Client: Which surface of my target, a DUF58 domain-containing protein, does this 64-residue minibinder cover?

Target: MTRSLHVPGASLRATELVALRETAREHFHPWFAGDWPGAVLVADFRPSMLSGQLRAFRSVAAAEALALIGWRVVQDGGWVALLALGASAPVVVPSAQGETGMREIITGLVAAHEAAEAMALAGSFDDPPLVPGLGALDALALPGAGLVIASGFEMPGQGLGARLETLCRAHLLRLLHVTDGKDGDPDPQCGLVALDANLPPEQVAPYLGQALRRACPYG

Starting binder: MLSERERRLRKLFRQLRSLVKLAKKKKSKEEILNFYKKFILKYGGTEEEADKFLDELVEEFFDN

This is the structural model for those sequences.
Amino acid sequence: MTRSLHVPGASLRATELVALRETAREHFHPWFAGDWPGAVLVADFRPSMLSGQLRAFRSVAAAEALALIGWRVVQDGGWVALLALGASAPVVVPSAQGETGMREIITGLVAAHEAAEAMALAGSFDDPPLVPGLGALDALALPGAGLVIASGFEMPGQGLGARLETLCRAHLLRLLHVTDGKDGDPDPQCGLVALDANLPPEQVAPYLGQALRRACPYG
Amino acid sequence: MLSERERRLRKLFRQLRSLVKLAKKKKSKEEILNFYKKFILKYGGTEEEADKFLDELVEEFFDN
């Protein structure tokens, strides 16, 4: 018996995401210092994201980062909406404000992640392509709104670059490239904000506040 | 440099290992091992590769 067992956090709990409210208030420094009228949070819960080596699945880290951002946006008086992608039908939470609205987003994140877990346990291990899933944004994103996509960007499908370029022209686009620390560094030429699933949310919040100030390279 | 088959299998093994804790909530040891073996073979693993991975999985997650 010589090997250390690491079992990364594989589930979302609403109480933990609600608790990030205080972390966001205390440590997260918003991108535009309250200039966001609202944000659409896009969570990639496709099967590739249900993986991690040490602290958490990439999907869990994505949800934590999006919750931090969502809490900061509603604390600044903005609205939030959710698009959660997976191997099955996407989960959509329409825009909502305030603490009540953010709790609705958290409920949607948890439900979407539970559905993703169920699909993976049933043997759905292949990602549907990312680009077609982004089509649901047409109904959610208002012109000028923030748009945050948290994903590993595996299996992008055709035309991801062109789609992101179009989104960046219409929205304040930010891309969180979620890794588990073993797949190498993100490519900085893509302009992605790197998010290491091994970082706990307390370290993520101040990091995101600084990293997300950089403009999207597609704009 | 890994072949495409080897990269695909490494990714699959990582995913299966990550899911064991969740799978144990829903399935018995035998059910998990049989289910995982089918997917390893489907993804181009040999019987030997599958059995080696599953033996390691049992040691890590079921014999402690």

Consultant: Its first two helices cover a patch of loops and short helical stretches: the target's Val7, the segment from Pro47 to Phe57, and the segment from Glu117 to Asp126. Every structure and effect here is a prediction, with no binding measurements behind it.

Client: Each trial alters the template, the best binder so far. Would Gln15→Arg, in helix 1, be preferred over the starting design?

Consultant: No, the template is predicted to bind better. Gln15 hydrogen-bonds to the backbone of the target's Pro47. Arginine, longer and charged, may not suit that spot, but the variant has no reliable placement to inspect.

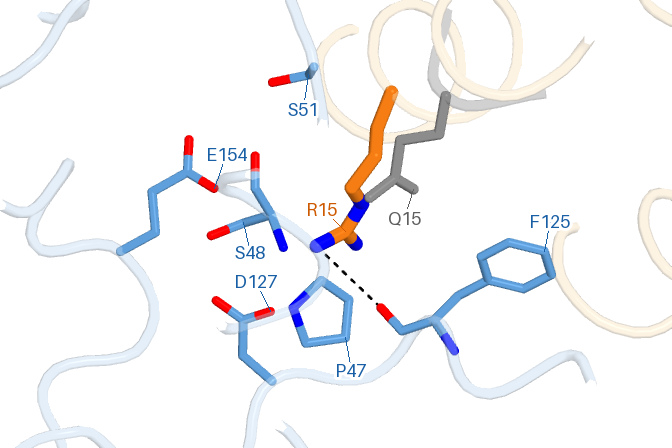
Gln15→Arg near the target's Pro47 and Phe125, with the old side chain gray, the new one orange and target residues blue. Each close-up shows one of several predicted models, with close polar atoms joined by dashes; some don't hold up in repeat predictions, and the text doesn't count them.

Client: After Leu12→Met, does the binder hold the target more or less avidly?

Consultant: Less avidly, the prediction suggests. Leu12, in helix 1, rests against the target's Phe125. With methionine the docking becomes uncertain; perhaps a branched side chain supports that ring better than a flexible one.

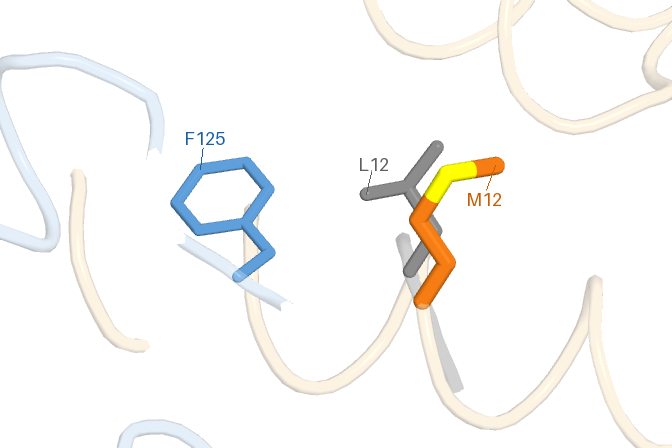
Leu12→Met beside the target's Phe125.

Client: True or false: Lys11→Asp strengthens binding.

Consultant: False; predicted binding weakens. This helix 1 lysine has no steady target contact, yet aspartate leaves the complex poorly defined. The charge reversal may be unwelcome near the target's Glu154.

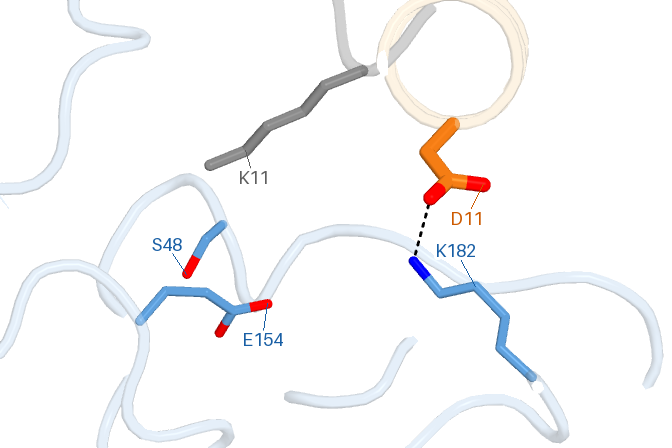
Lys11→Asp with the target's Ser48, Glu154 and Lys182.

Client: Would Phe61→Tyr, in helix 3, be preferred?

Consultant: No; neither is predicted to bind better, so the template stays. Phenylalanine grazes the target's Val7, while tyrosine leans on its Leu5. That exchange at the rim seems to matter little.

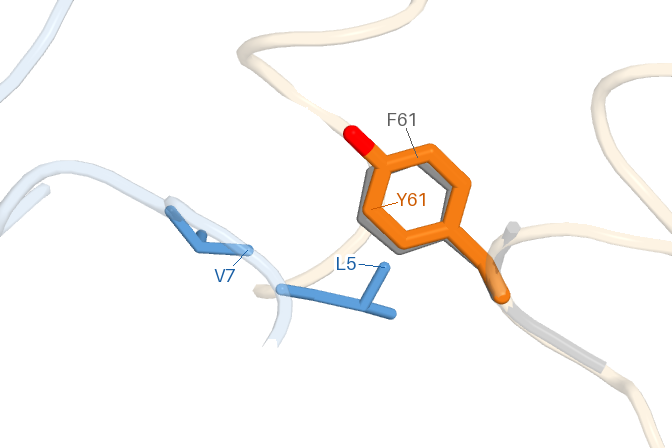
Phe61→Tyr near the target's Leu5 and Val7.

Client: Does Leu19→Lys make binding more or less avid?

Consultant: Less avid, as modelled. Leu19, in helix 1, nestles among the target's Phe57, Ala120 and Phe125. The lysine variant finds no convincing position, plausibly because burying a charge among nonpolar groups is costly.

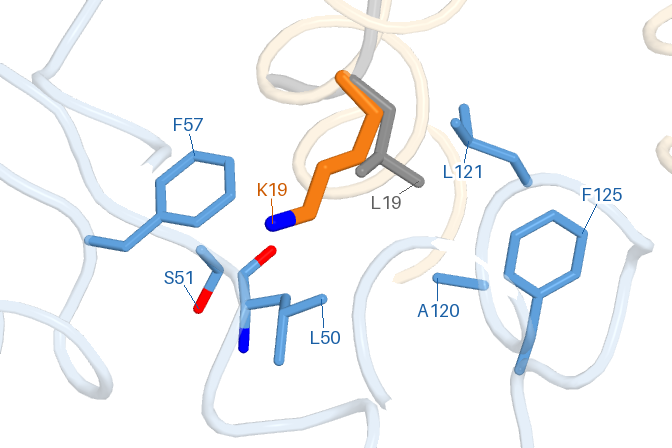
Leu19→Lys, laid onto the template's pose, amid the target's Phe57, Ala120 and Phe125.

Client: True or false: Lys25→Ala strengthens binding.

Consultant: True, predicted binding improves greatly, and this becomes the template. Lys25 has no lasting target contact, while alanine lightly brushes the target's Leu5 and Val7. The binder's Leu22 gains Val7, though Leu19 loses Phe57. Removing a long, charged side chain may let this end of helix 1 settle against a nonpolar edge.

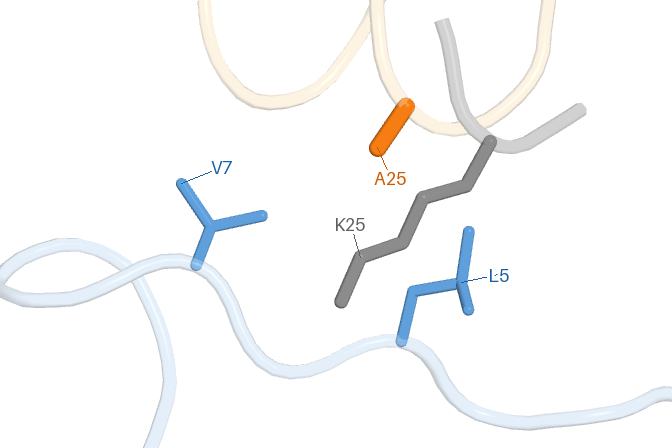
Lys25→Ala beside the target's Leu5 and Val7.

Client: With Ala25 in place, would Gln15→Arg be preferred?

Consultant: No, the template has the better predicted binding. Arginine keeps glutamine's contact with the target's Phe125, bonds to its backbone and reaches Ser48, but gives up the Pro47 hydrogen bond. The binder's Ser18 and Leu19 also lose Ser51 and Leu50, respectively, suggesting that the longer side chain disturbs its neighbors.

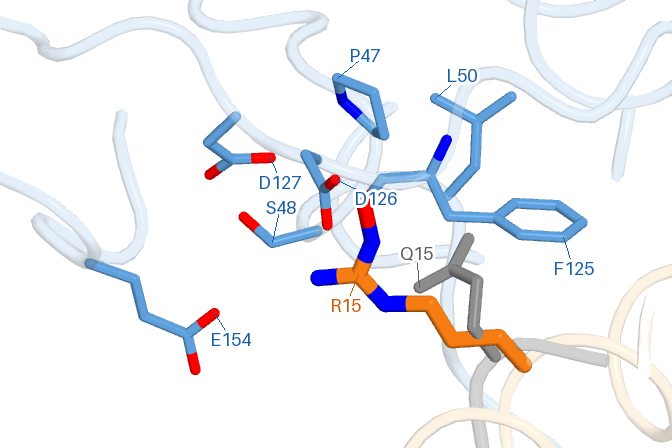
Gln15→Arg among the target's Pro47, Ser48 and Phe125.

Client: After Leu22→Phe, is binding more or less avid?

Consultant: Far less avid, by prediction. Leu22, in helix 1, fits among the target's Val7, Ala10, Phe57, Glu117 and Leu121. The variant cannot be placed with confidence; the ring is probably too bulky for that niche.

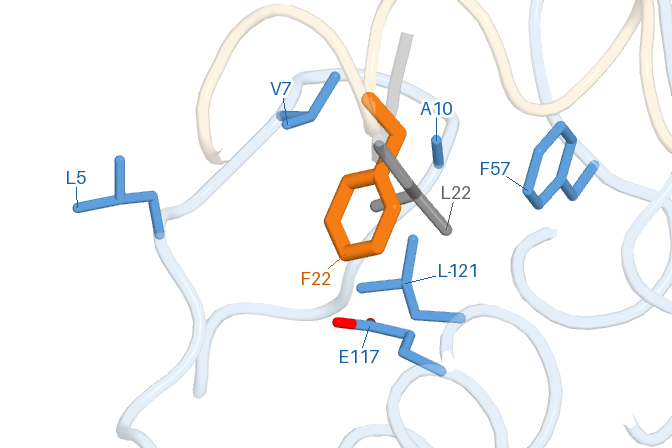
Leu22→Phe amid the target's Val7, Ala10, Phe57, Glu117 and Leu121.

Client: True or false: Phe39→Gln, in helix 2, strengthens binding.

Consultant: True; computed binding improves, and Gln39 joins the template. Phenylalanine lies against the target's Gly123 and Phe125, whereas glutamine keeps only Phe125. A slimmer, polar side chain may sit more comfortably beside this loop's backbone.

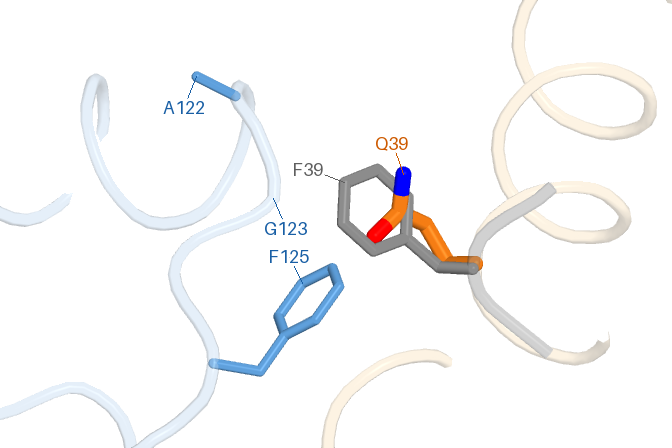
Phe39→Gln beside the target's Gly123 and Phe125.

Client: Would Lys21→Ala be preferred?

Consultant: No, the template is expected to bind better. Lys21, in helix 1, lies along the target's Val7 and Ala10, while alanine only skims Val7. The binder's Leu22 also loses Val7, and Gln15 loses a hydrogen bond to the Leu50 backbone. This lysine's hydrocarbon stem apparently provides useful packing.

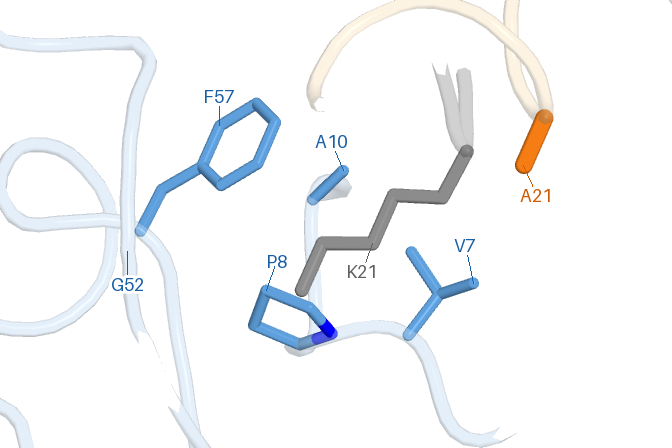
Lys21→Ala near the target's Val7 and Ala10.

Client: More or less avid after Ala23→Arg, in helix 1?

Consultant: Less avid in the model. Alanine just reaches the target's Leu121; arginine presses against it and hydrogen-bonds to the Ala120 and Leu121 backbones. However, the binder's Gln15 trades its bonds to Pro47 and Leu50 for one to Phe125, and Phe35 loses Ala122. The new bonds may come at the expense of the overall fit.

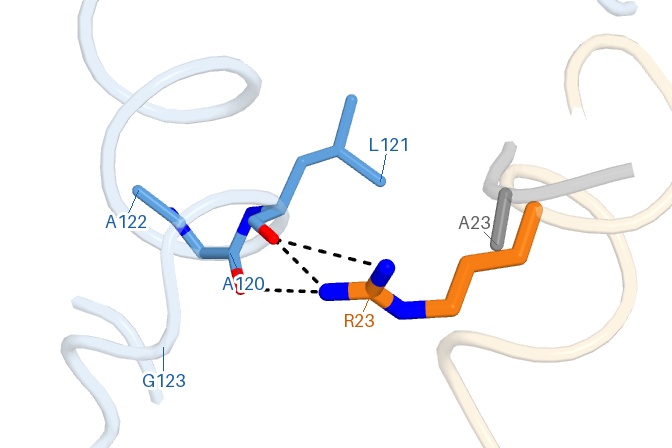
Ala23→Arg beside the target's Ala120 and Leu121.

Client: True or false: Lys27→Met strengthens binding.

Consultant: True, predicted binding improves, so Met27 is carried forward. In the loop after helix 1, lysine glances off the target's Leu121, and methionine makes no steady contact. Elsewhere, the binder's Arg8 and Gln15 gain hydrogen bonds to the Phe125 backbone, Gln15 releases Pro47 and Leu50, and Phe35 meets Phe125. The benefit looks indirect, and the local contacts do not explain it.

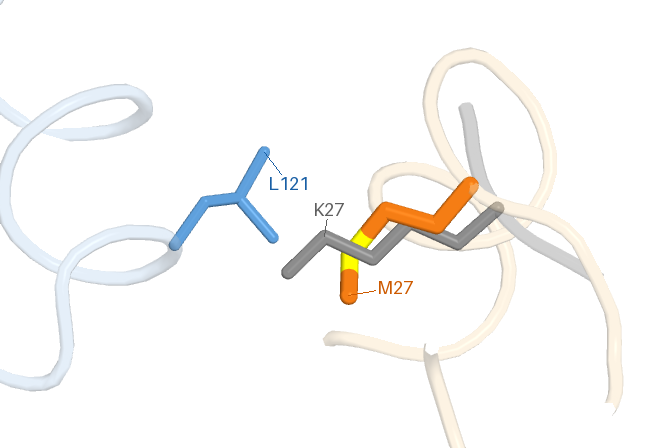
Lys27→Met near the target's Leu121.

Client: Would Leu22→Lys be preferred?

Consultant: No, predicted binding favors the template. Leucine touches the target's Ala10, Phe57 and Glu117. Lysine forms a salt bridge with Glu117 and a hydrogen bond to Ser11, but abandons Ala10 and Phe57. The polar gains apparently do not repay the lost nonpolar fit.

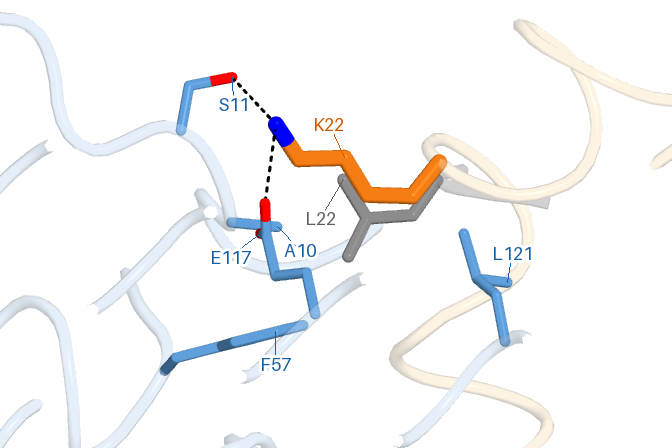
Leu22→Lys with the target's Ala10, Ser11, Phe57 and Glu117.

Client: After Tyr43→Ile, more or less avid?

Consultant: Much less avid, as computed. Tyr43, in helix 2, lies against the target's Asp126 and hydrogen-bonds to it. Isoleucine, shorter and lacking a hydroxyl, holds no steady contact. The binder's Arg8 also loses its Asp126 salt bridge and Phe125 backbone bond, so tyrosine may organize this whole corner.

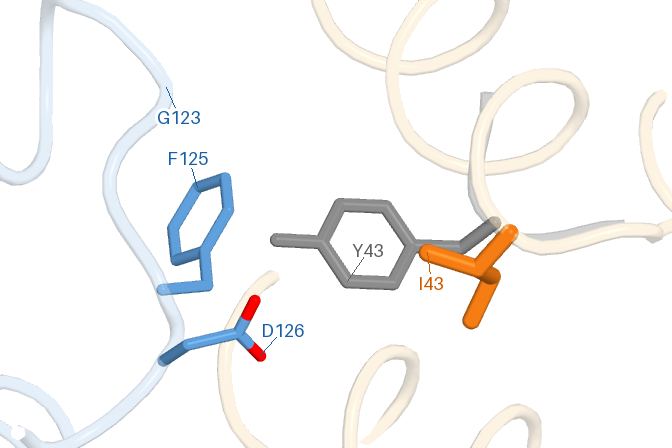
Tyr43→Ile near the target's Phe125 and Asp126.

Client: True or false: Phe35→Ile strengthens binding.

Consultant: False; predicted binding falls sharply. From helix 2, Phe35 spans the target's Leu121, Ala122, Gly123 and Phe125, while isoleucine merely grazes Leu121 and Gly123. The binder's Gln39 gains a bond to the Gly123 backbone, but Arg8 and Gln15 lose their hold on Phe125. The broad ring probably keeps this stretch seated.

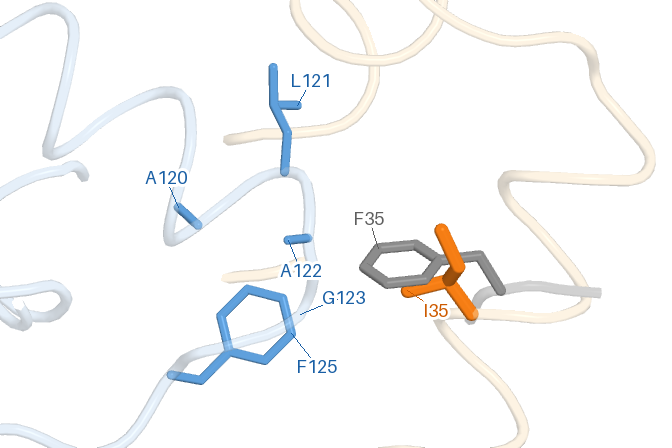
Phe35→Ile facing the target's Leu121, Ala122, Gly123 and Phe125.

Client: On the template carrying Ala25, Gln39 and Met27, would Gln15→Arg be preferred?

Consultant: No, the template is again predicted to bind better. Arginine keeps the hydrogen bond to the target's Phe125 backbone, touches Ser48 and forms a salt bridge with Glu154. Yet it loses glutamine's packing against Phe125, and the binder's Arg8 loses Phe125 and Asp126. Here too, arginine seems to unsettle nearby contacts.

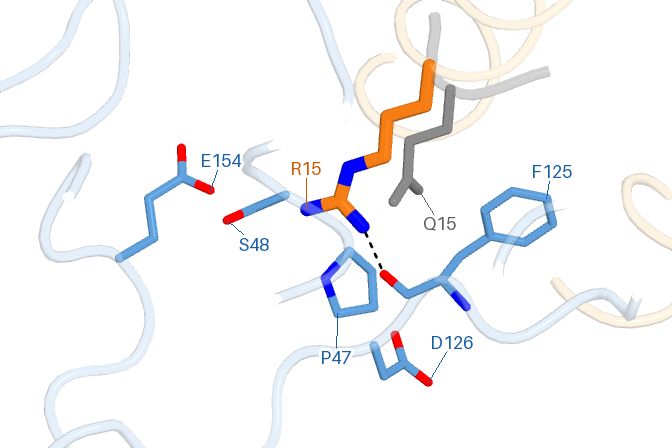
Gln15→Arg among the target's Ser48, Phe125, Asp126 and Glu154.

Client: More or less avid after Leu19→Tyr?

Consultant: Far less avid, the model suggests. Tyrosine keeps leucine's contacts with the target's Ala120 and Phe125 and adds Leu50, while the binder's Ser18 loses Ser51. That small shift hardly explains so large a drop; a bulky, polar-tipped ring may fit this nonpolar space poorly.

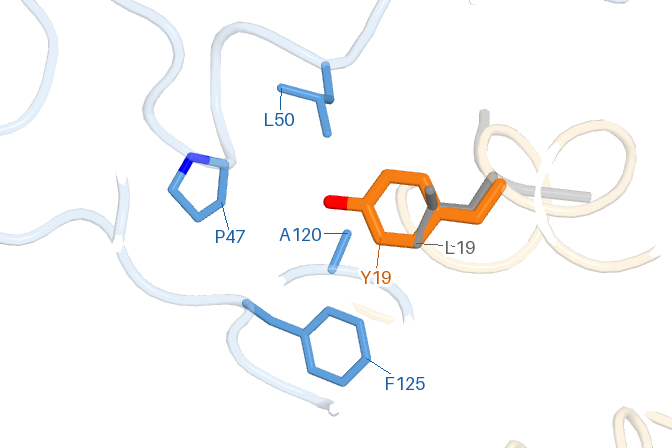
Leu19→Tyr amid the target's Leu50, Ala120 and Phe125.

Client: True or false: Gln39→Tyr strengthens binding.

Consultant: False; binding is predicted to be much weaker. Tyrosine keeps glutamine's contact with the target's Phe125 and adds Gly123, as phenylalanine does. Meanwhile, the binder's Arg8 loses its bond to the Phe125 backbone, and Gln15 no longer rests on that residue. Both aromatics fare worse than glutamine, suggesting that a ring crowds this loop.

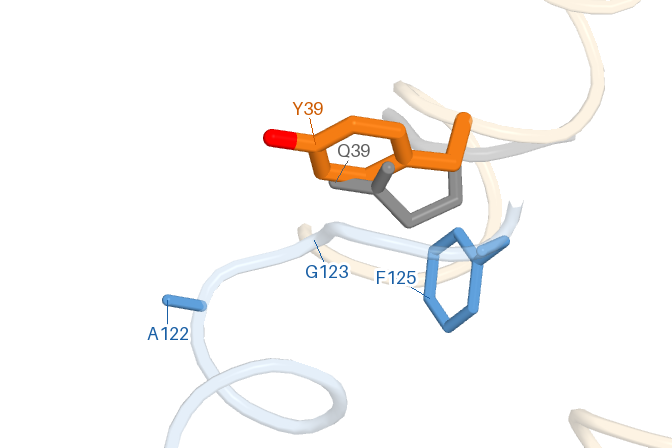
Gln39→Tyr beside the target's Gly123 and Phe125.

Client: Which design comes out best overall?

Consultant: The one carrying Lys25→Ala/Phe39→Gln/Lys27→Met. It is predicted to bind far better than the starting design, with a confidently modelled interface.

Final binder: MLSERERRLRKLFRQLRSLVKLAKAKMSKEEILNFYKKQILKYGGTEEEADKFLDELVEEFFDN

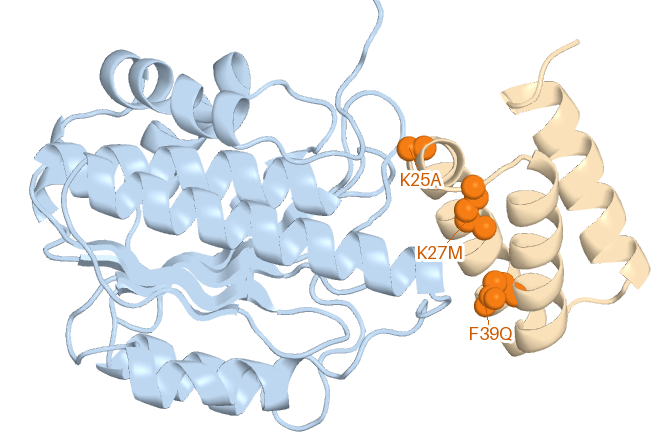
The whole final complex, with the target pale blue, the binder pale orange and the side chains that differ from the start as orange spheres.

Client: So what does this target want from a binder?

Consultant: The predictions favor a snug enclosure of the target's Phe125 by the binder's Leu12, Gln15, Leu16, Leu19, Phe35 and Gln39. They prefer leucine at 12, 19 and 22, a broad aromatic at 35, and glutamine at 15 and 39. Around that core, Tyr43 and Arg8 hold the target's Asp126, Lys11 pairs with its Glu154, and Ser18 bonds to its Gly52 backbone. At the edge, they favor lysine at 21, alanine at 23 and 25, and methionine at 27.

They disfavor rings or lysine at 19 and 22, aromatics at 39, arginine at 15 and 23, aspartate at 11, and isoleucine at 35 or 43. A new hydrogen bond or salt bridge is not expected to help when it displaces the existing fit.